The target is proteasome assembly chaperone 4 from Calyptratae.

Target sequence: MEKFTSNNGLLTVGESKYMLRVLKMNGSTMLFISNVEPECLDEIAVAMEMPQDKKILGTTIFGTSSLSDSQFLAERLSKRFMRQFFVSLNVSTDRMLTPLFQEQLTIYINQHLNDFI

Starting antibody Fv, with heavy (HC) and light (LC) chains each numbered sequentially: VH: EVQLVQSGAEVKKPGSSVKVSCKASGGTFKNYVYSWVRQAPGQGLEWMGVIDPVYRTIDYAQKFQGRVTITADESTSTAYMELSSLRSEDTAVYYCARDLVDVLQYTIDYWGQGTLVTVSS VL: NFMLTQPHSVSESPGKTVTISCTRSSGGSRFLLIQWYQQRPGSAPTTVIYRDTERPSGVPDRFSGSIDSSSNSASLTISGLKTEDEADYYCQSDGGSVEGQVFGGGTKLTVL

Computed backbone of the complex, before any changes:
């Protein structure tokens, strides 16, 4: 059994900062992103790729609405890395800053790739 | 200078297959993602699928699942798209495209010149 | 089903400004970014806007992109129109795990 590992990081998007926490488990990864203060866990979603037809199945475990930002991110990561992801996305991002947020998250993931494959 | 150079035009019979190549230059092949997009005469753009040579992940549009195979050869910096069981409605210009590395969404920054595939009986 | 809707055609005079809309059929995640491609007749497409508002190197600053979340839409604005801007313009976004990447139907821009 592969040993679980965890990492904490900080995403800086313009003047805003977000806490990032990653837990790598056997066959899955948990990714938590939240405002730094207060740090929150208001929503969790999960997604995975089905082996038979390669379709992505995702759901919100708890939180608001069936198609949340957490679920979207879980589905994209699962599709990209062919792996199960649990995602909690609790950030107050201005829509105009969303492209920069995604860019900074992409840089982080590429710099810590072993946690996501 | 970034370039995506595709193989030449092809004429095919219904029921056959076609394999289009796309050689990338002007960058490090494995730092980018490669998409395939087609355009039937007088029609719009239609996404077919994508390959990431670094993560070796592949995503196909559901419409083409089972008929399309996308591959890449890092040693030659070349991406390939093969479409099988061709029909007349598969007549189109097939483009390869280079995507920026964005783990969340594909973003094309350069396009190949296109490869015309004509399927006629 | 996820769709991106564009007007079939728009026209405007040289030197003027035109706006091409791109409307999503349903609301979605704020991670759904919009790209814009220009395709001149007989040529391959080229990217003019990515990630909603960014211009690739070599694209003039008279091309701009914008988002209106309240109407679930994006816009490409071209100011100081030139005859060389006459082309088809396509928006594109992520359609989710089922549709994959989705293009709008395209808009033919005529510069009169």

All structures and outcomes here come from computation, and no affinity has been measured.

The first design combines HC D102N and LC V98N. HC D102 hydrogen-bonds to target T106, while LC V98 has no steady contact. The pair is predicted to bind better and becomes the parent sequence. HC N102 hydrogen-bonds to target Q102 and, through its backbone, to R80. LC N98 lies against target K55 and I56 and bonds to the I56 backbone. Nearby, LC R51 gains a salt bridge with target E103. The added polar contacts probably help, though neither mutation can be credited alone.

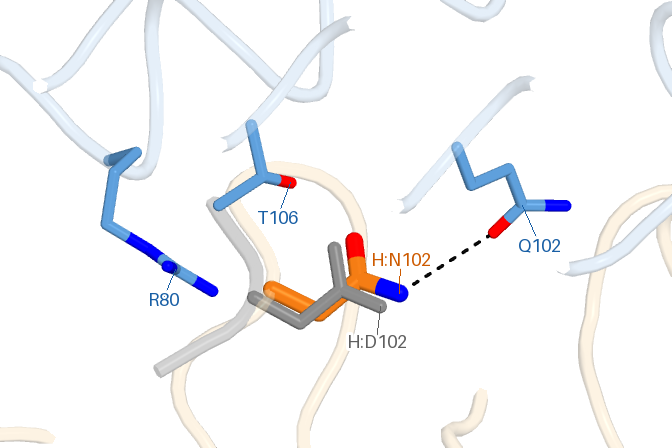
HC D102N near target R80, Q102 and T106, with the old side chain in gray, the new one in orange and target residues in blue. Dashes in these pictures mark polar contacts in a single prediction; the description keeps to bonds found in a majority of the models.

Next come HC T57K and HC N102W. HC T57 touches target M82, and HC N102 bonds to target R80 and Q102. Predicted binding is about the same, so the parent sequence stays. The lysine forms a salt bridge with target E49, and the tryptophan covers target Q102, E103 and T106. These gains may only offset the lost hydrogen bonds.

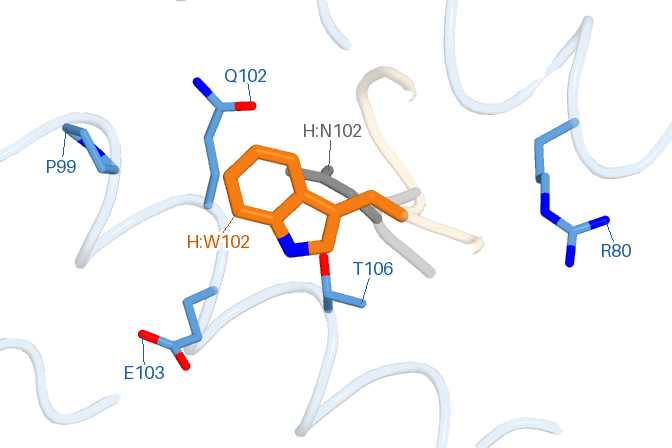
HC N102W among target R80, P99, Q102, E103 and T106.

LC S97V and LC N98S change neighbors in CDR-L3. LC S97 touches target I56 and hydrogen-bonds to E75 and, through its backbone, K79. LC N98 holds target K55 and I56. The design is level with the parent sequence by the score and is not kept. Valine fits against target I56, E75 and K79, but the new serine has no lasting contact, so a gain and a loss may cancel.

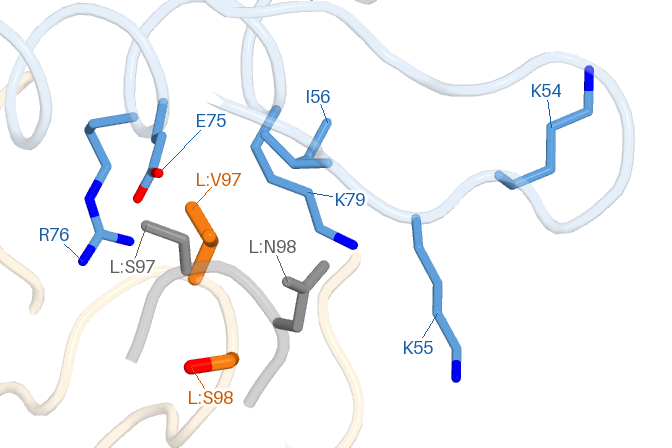
LC S97V and LC N98S beside target K55, I56, E75 and K79.

HC Y55F removes a hydroxyl in CDR-H2, where the tyrosine rests on target R80, F81 and L113 and hydrogen-bonds to N110. This mutation is predicted to stabilize the complex and is carried forward. Phenylalanine contacts target F81, T106, I109, N110 and L113. Without the hydroxyl, the ring probably settles more fully into this largely nonpolar helical patch.

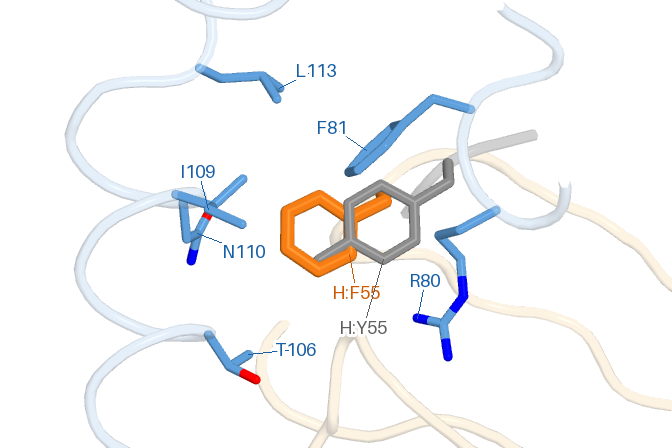
HC Y55F with target R80, F81, T106, I109, N110 and L113.

In the same loop, HC T57P and HC D59A replace a threonine that leans on target R80 and an aspartate that pairs with target K79. The result is expected to be a much weaker binder. Proline touches target M82, alanine hardly reaches K79, and HC F55 loses target T106, I109 and N110. The missing salt bridge, a loop constrained by proline, or both could be responsible.

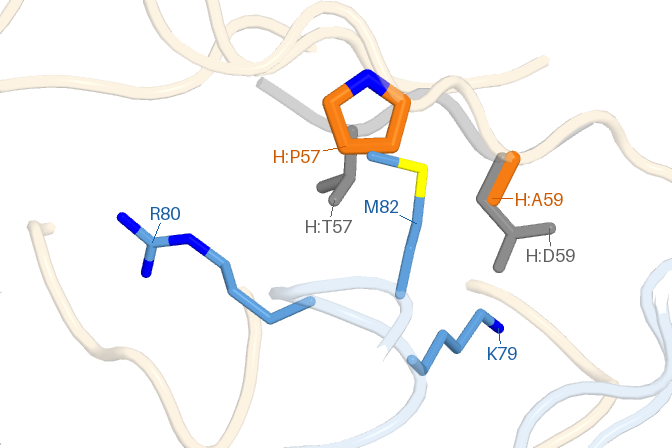
HC T57P and HC D59A near target K79, R80 and M82, with the old binder laid onto the new pose.

HC V54Y is paired with LC G96W. The valine only grazes target N110, and the glycine backbone hydrogen-bonds to target R76. This design is inferior by the score. Tyrosine finds no steady partner, while tryptophan reaches target L67 and F72 but gives up the R76 bond. HC F55 again loses part of its patch, suggesting that the added bulk disturbs how the loops sit.

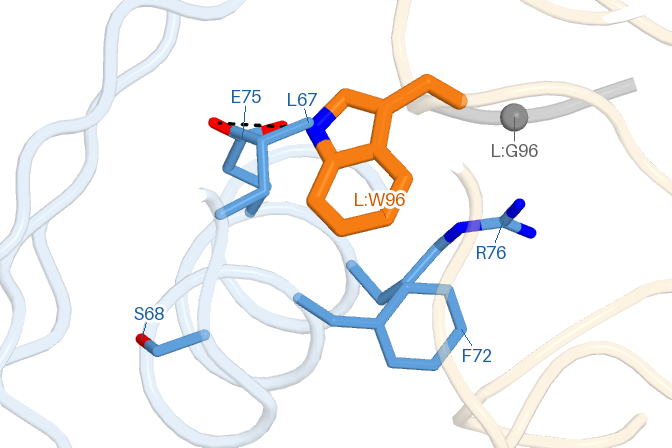
LC G96W beside target L67, F72, E75 and R76.

LC F31P alters a CDR-L1 residue whose ring touches target F72 and M96 and whose backbone bonds to target Q102. It is predicted to destabilize the complex severely. The antibody shifts on the target, leaving proline against target L67. Proline has neither an aromatic ring nor a backbone NH, which likely explains why it cannot anchor this loop.

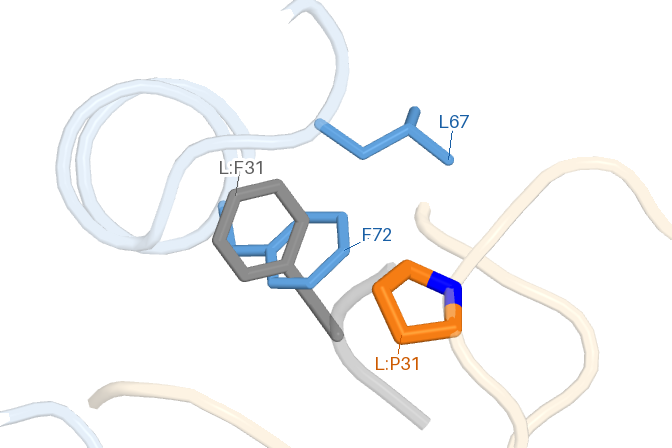
LC F31P near target L67 and F72, with the old binder superposed on the new pose.

Another design carries HC L104R and LC D94S. HC L104, in CDR-H3, contacts target L73 and Q102 and makes a backbone hydrogen bond to R76, the arginine with which LC D94 forms a salt bridge. The design is predicted to bind far worse. Its placement on the target is too uncertain to assign contacts. Plausibly, adding a positive charge near target R76 while removing that residue's acidic partner is costly.

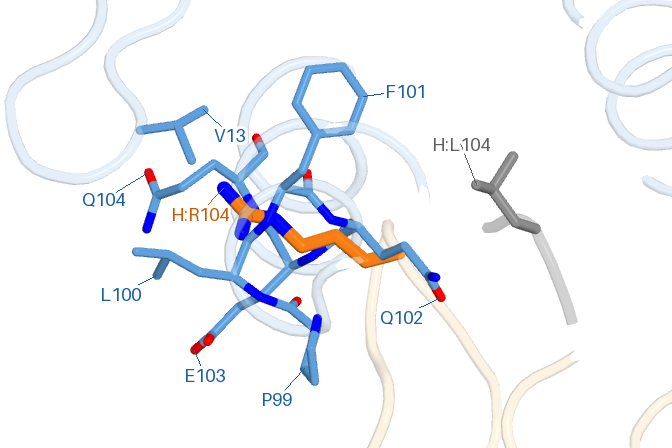
HC L104R with the variant laid onto the earlier design's pose, showing target V13 and P99 through Q104.

LC L32V is tried with LC S97V. LC L32 makes no consistent contact, and LC S97 still meets target I56, E75 and K79. Expected to be a stronger binder, this design becomes the parent sequence. LC V32 touches target F72 and makes a backbone hydrogen bond to R95. LC V97 nestles among target I56, E75, R76 and K79, where the carbon stems of the charged residues may suit a small hydrophobe. Unlike the earlier S97V design, this one keeps LC N98, but the two valines' contributions remain unseparated.

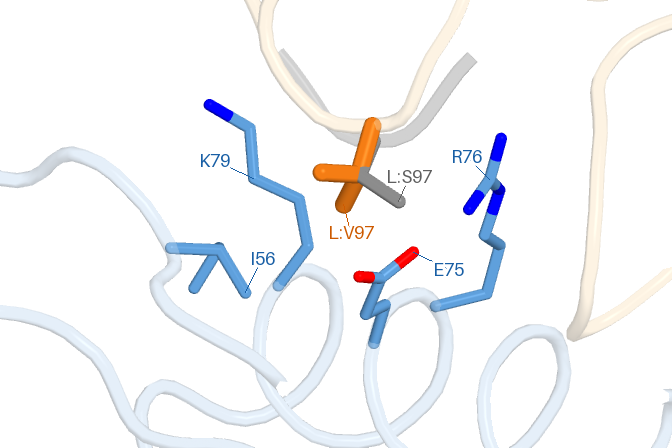
LC S97V among target I56, E75, R76 and K79.

HC L104E and LC S29M follow. HC L104 now sits against target F72, L73, R76, L77 and Q102, while LC S29 hydrogen-bonds to target D69 and touches F72. By the score, the pair is far inferior. Glutamate forms a salt bridge with target R80 but leaves the nonpolar residues, and methionine keeps F72 without the D69 bond. The new charge pair apparently cannot repay those losses.

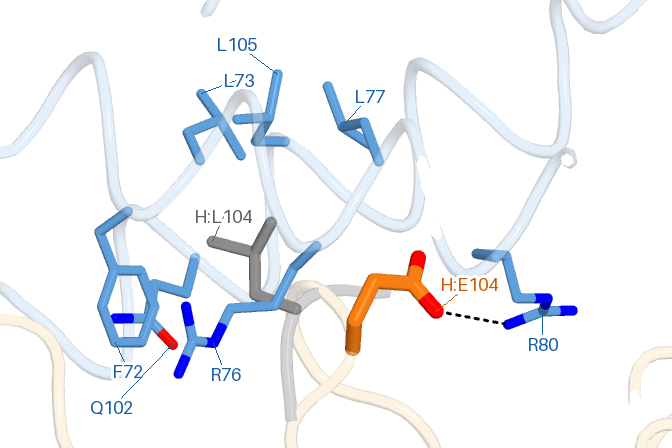
HC L104E with target F72, L73, R76, L77, R80 and Q102.

LC S29D and LC V97I replace the serine bonded to target D69 and the valine lying on target I56, E75, R76 and K79. A much weaker binder is expected. Isoleucine retains the valine's partners, whereas aspartate loses the D69 bond, and HC F55 sheds contacts too. Repulsion between the two aspartates is a likely cause, although the larger isoleucine may contribute.

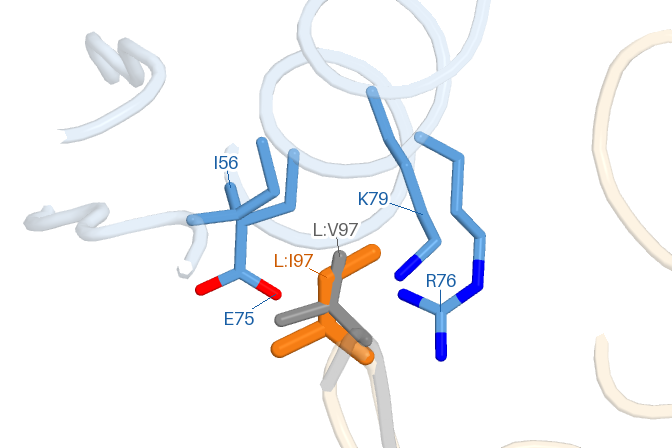
LC V97I beside target I56, E75, R76 and K79.

LC S29L changes the same serine, next to target D69 and F72, and comes with LC I34E, at a position that only brushes target R95. The combination is predicted to bind worse. Leucine contacts target L67 and F72 and makes a backbone bond to R95, while glutamate remains at the fringe of the interface. The D69 hydrogen bond is again absent and may matter, but a charge replacing isoleucine could also unsettle the loop.

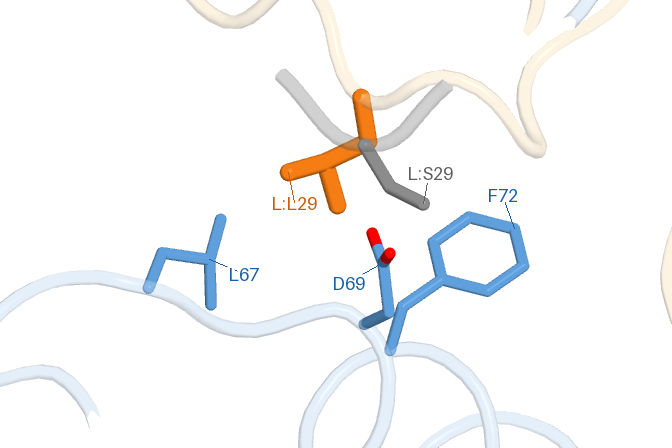
LC S29L near target L67, D69 and F72.

HC Y106T shortens a CDR-H3 side chain that both lies against target R80 and hydrogen-bonds to it. The mutation is predicted to destabilize the complex. Threonine keeps no steady contact, probably because it is too short to reach the arginine.

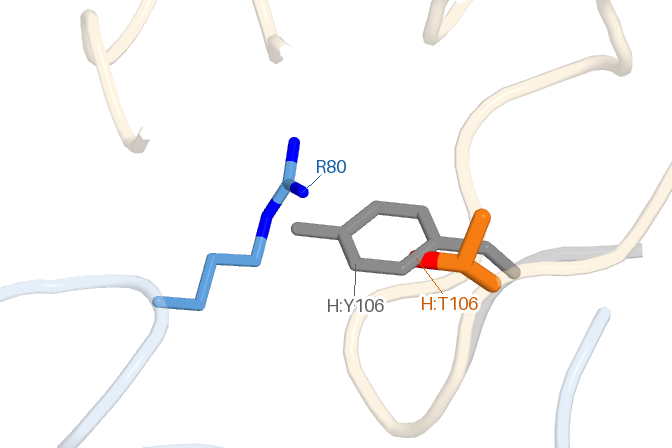
HC Y106T and target R80.

HC L104Y is combined with LC R30Q. The leucine occupies the patch around target F72, L73 and L77. The arginine forms a salt bridge with target D69, bonds to the backbone of V91 and T93, and touches T98. This design is inferior to the parent sequence by the score. Tyrosine keeps target F72, L73 and Q102 but loses R76 and L77. Glutamine hydrogen-bonds to target D69 and, through its backbone, R95. Either a poorly fitting ring or the loss of the arginine's network could explain the decline.

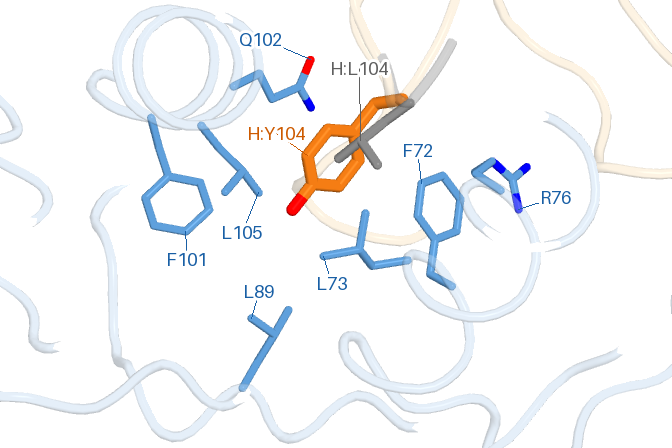
HC L104Y among target F72, L73, R76, L89, F101, Q102 and L105.

The best design overall carries HC Y55F and D102N with LC L32V, S97V and V98N. It is predicted to bind far better than the start, with a confidently modelled interface.

Final sequence: VH: EVQLVQSGAEVKKPGSSVKVSCKASGGTFKNYVYSWVRQAPGQGLEWMGVIDPVFRTIDYAQKFQGRVTITADESTSTAYMELSSLRSEDTAVYYCARDLVNVLQYTIDYWGQGTLVTVSS VL: NFMLTQPHSVSESPGKTVTISCTRSSGGSRFVLIQWYQQRPGSAPTTVIYRDTERPSGVPDRFSGSIDSSSNSASLTISGLKTEDEADYYCQSDGGVNEGQVFGGGTKLTVL

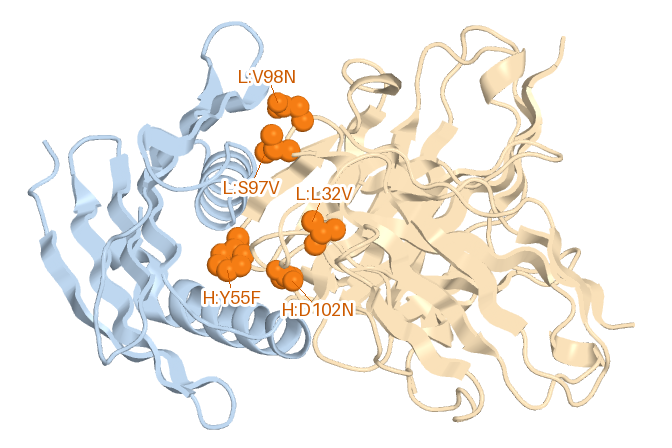
The whole final complex, with the target in pale blue, the binder in pale orange and side chains that differ from the start as orange spheres.

The predictions favor a binder that covers the target's helices with well-fitted nonpolar side chains: phenylalanine at HC 55 against target F81, I109 and L113, leucine at HC 104 against target L73 and L77, and phenylalanine at LC 31 against target F72 and F101. Tyrosine at HC 106 supplies packing and a hydrogen bond to target R80. Single mutations support the choices at HC 55, HC 106 and LC 31. Other preferences rest on paired changes, including valine at LC 32 and 97 and asparagine at HC 102 and LC 98.

Around this core, the models favor matched polar partners: LC S29 and R30 for target D69, LC D94 for target R76, and HC D59 for target K79. They argue against proline at LC 31 or a short side chain at HC 106. Less directly, they disfavor charge or an aromatic ring at HC 104, acidic or larger residues at LC 29, proline at HC 57, bulk at LC 96, and giving up the existing salt bridges.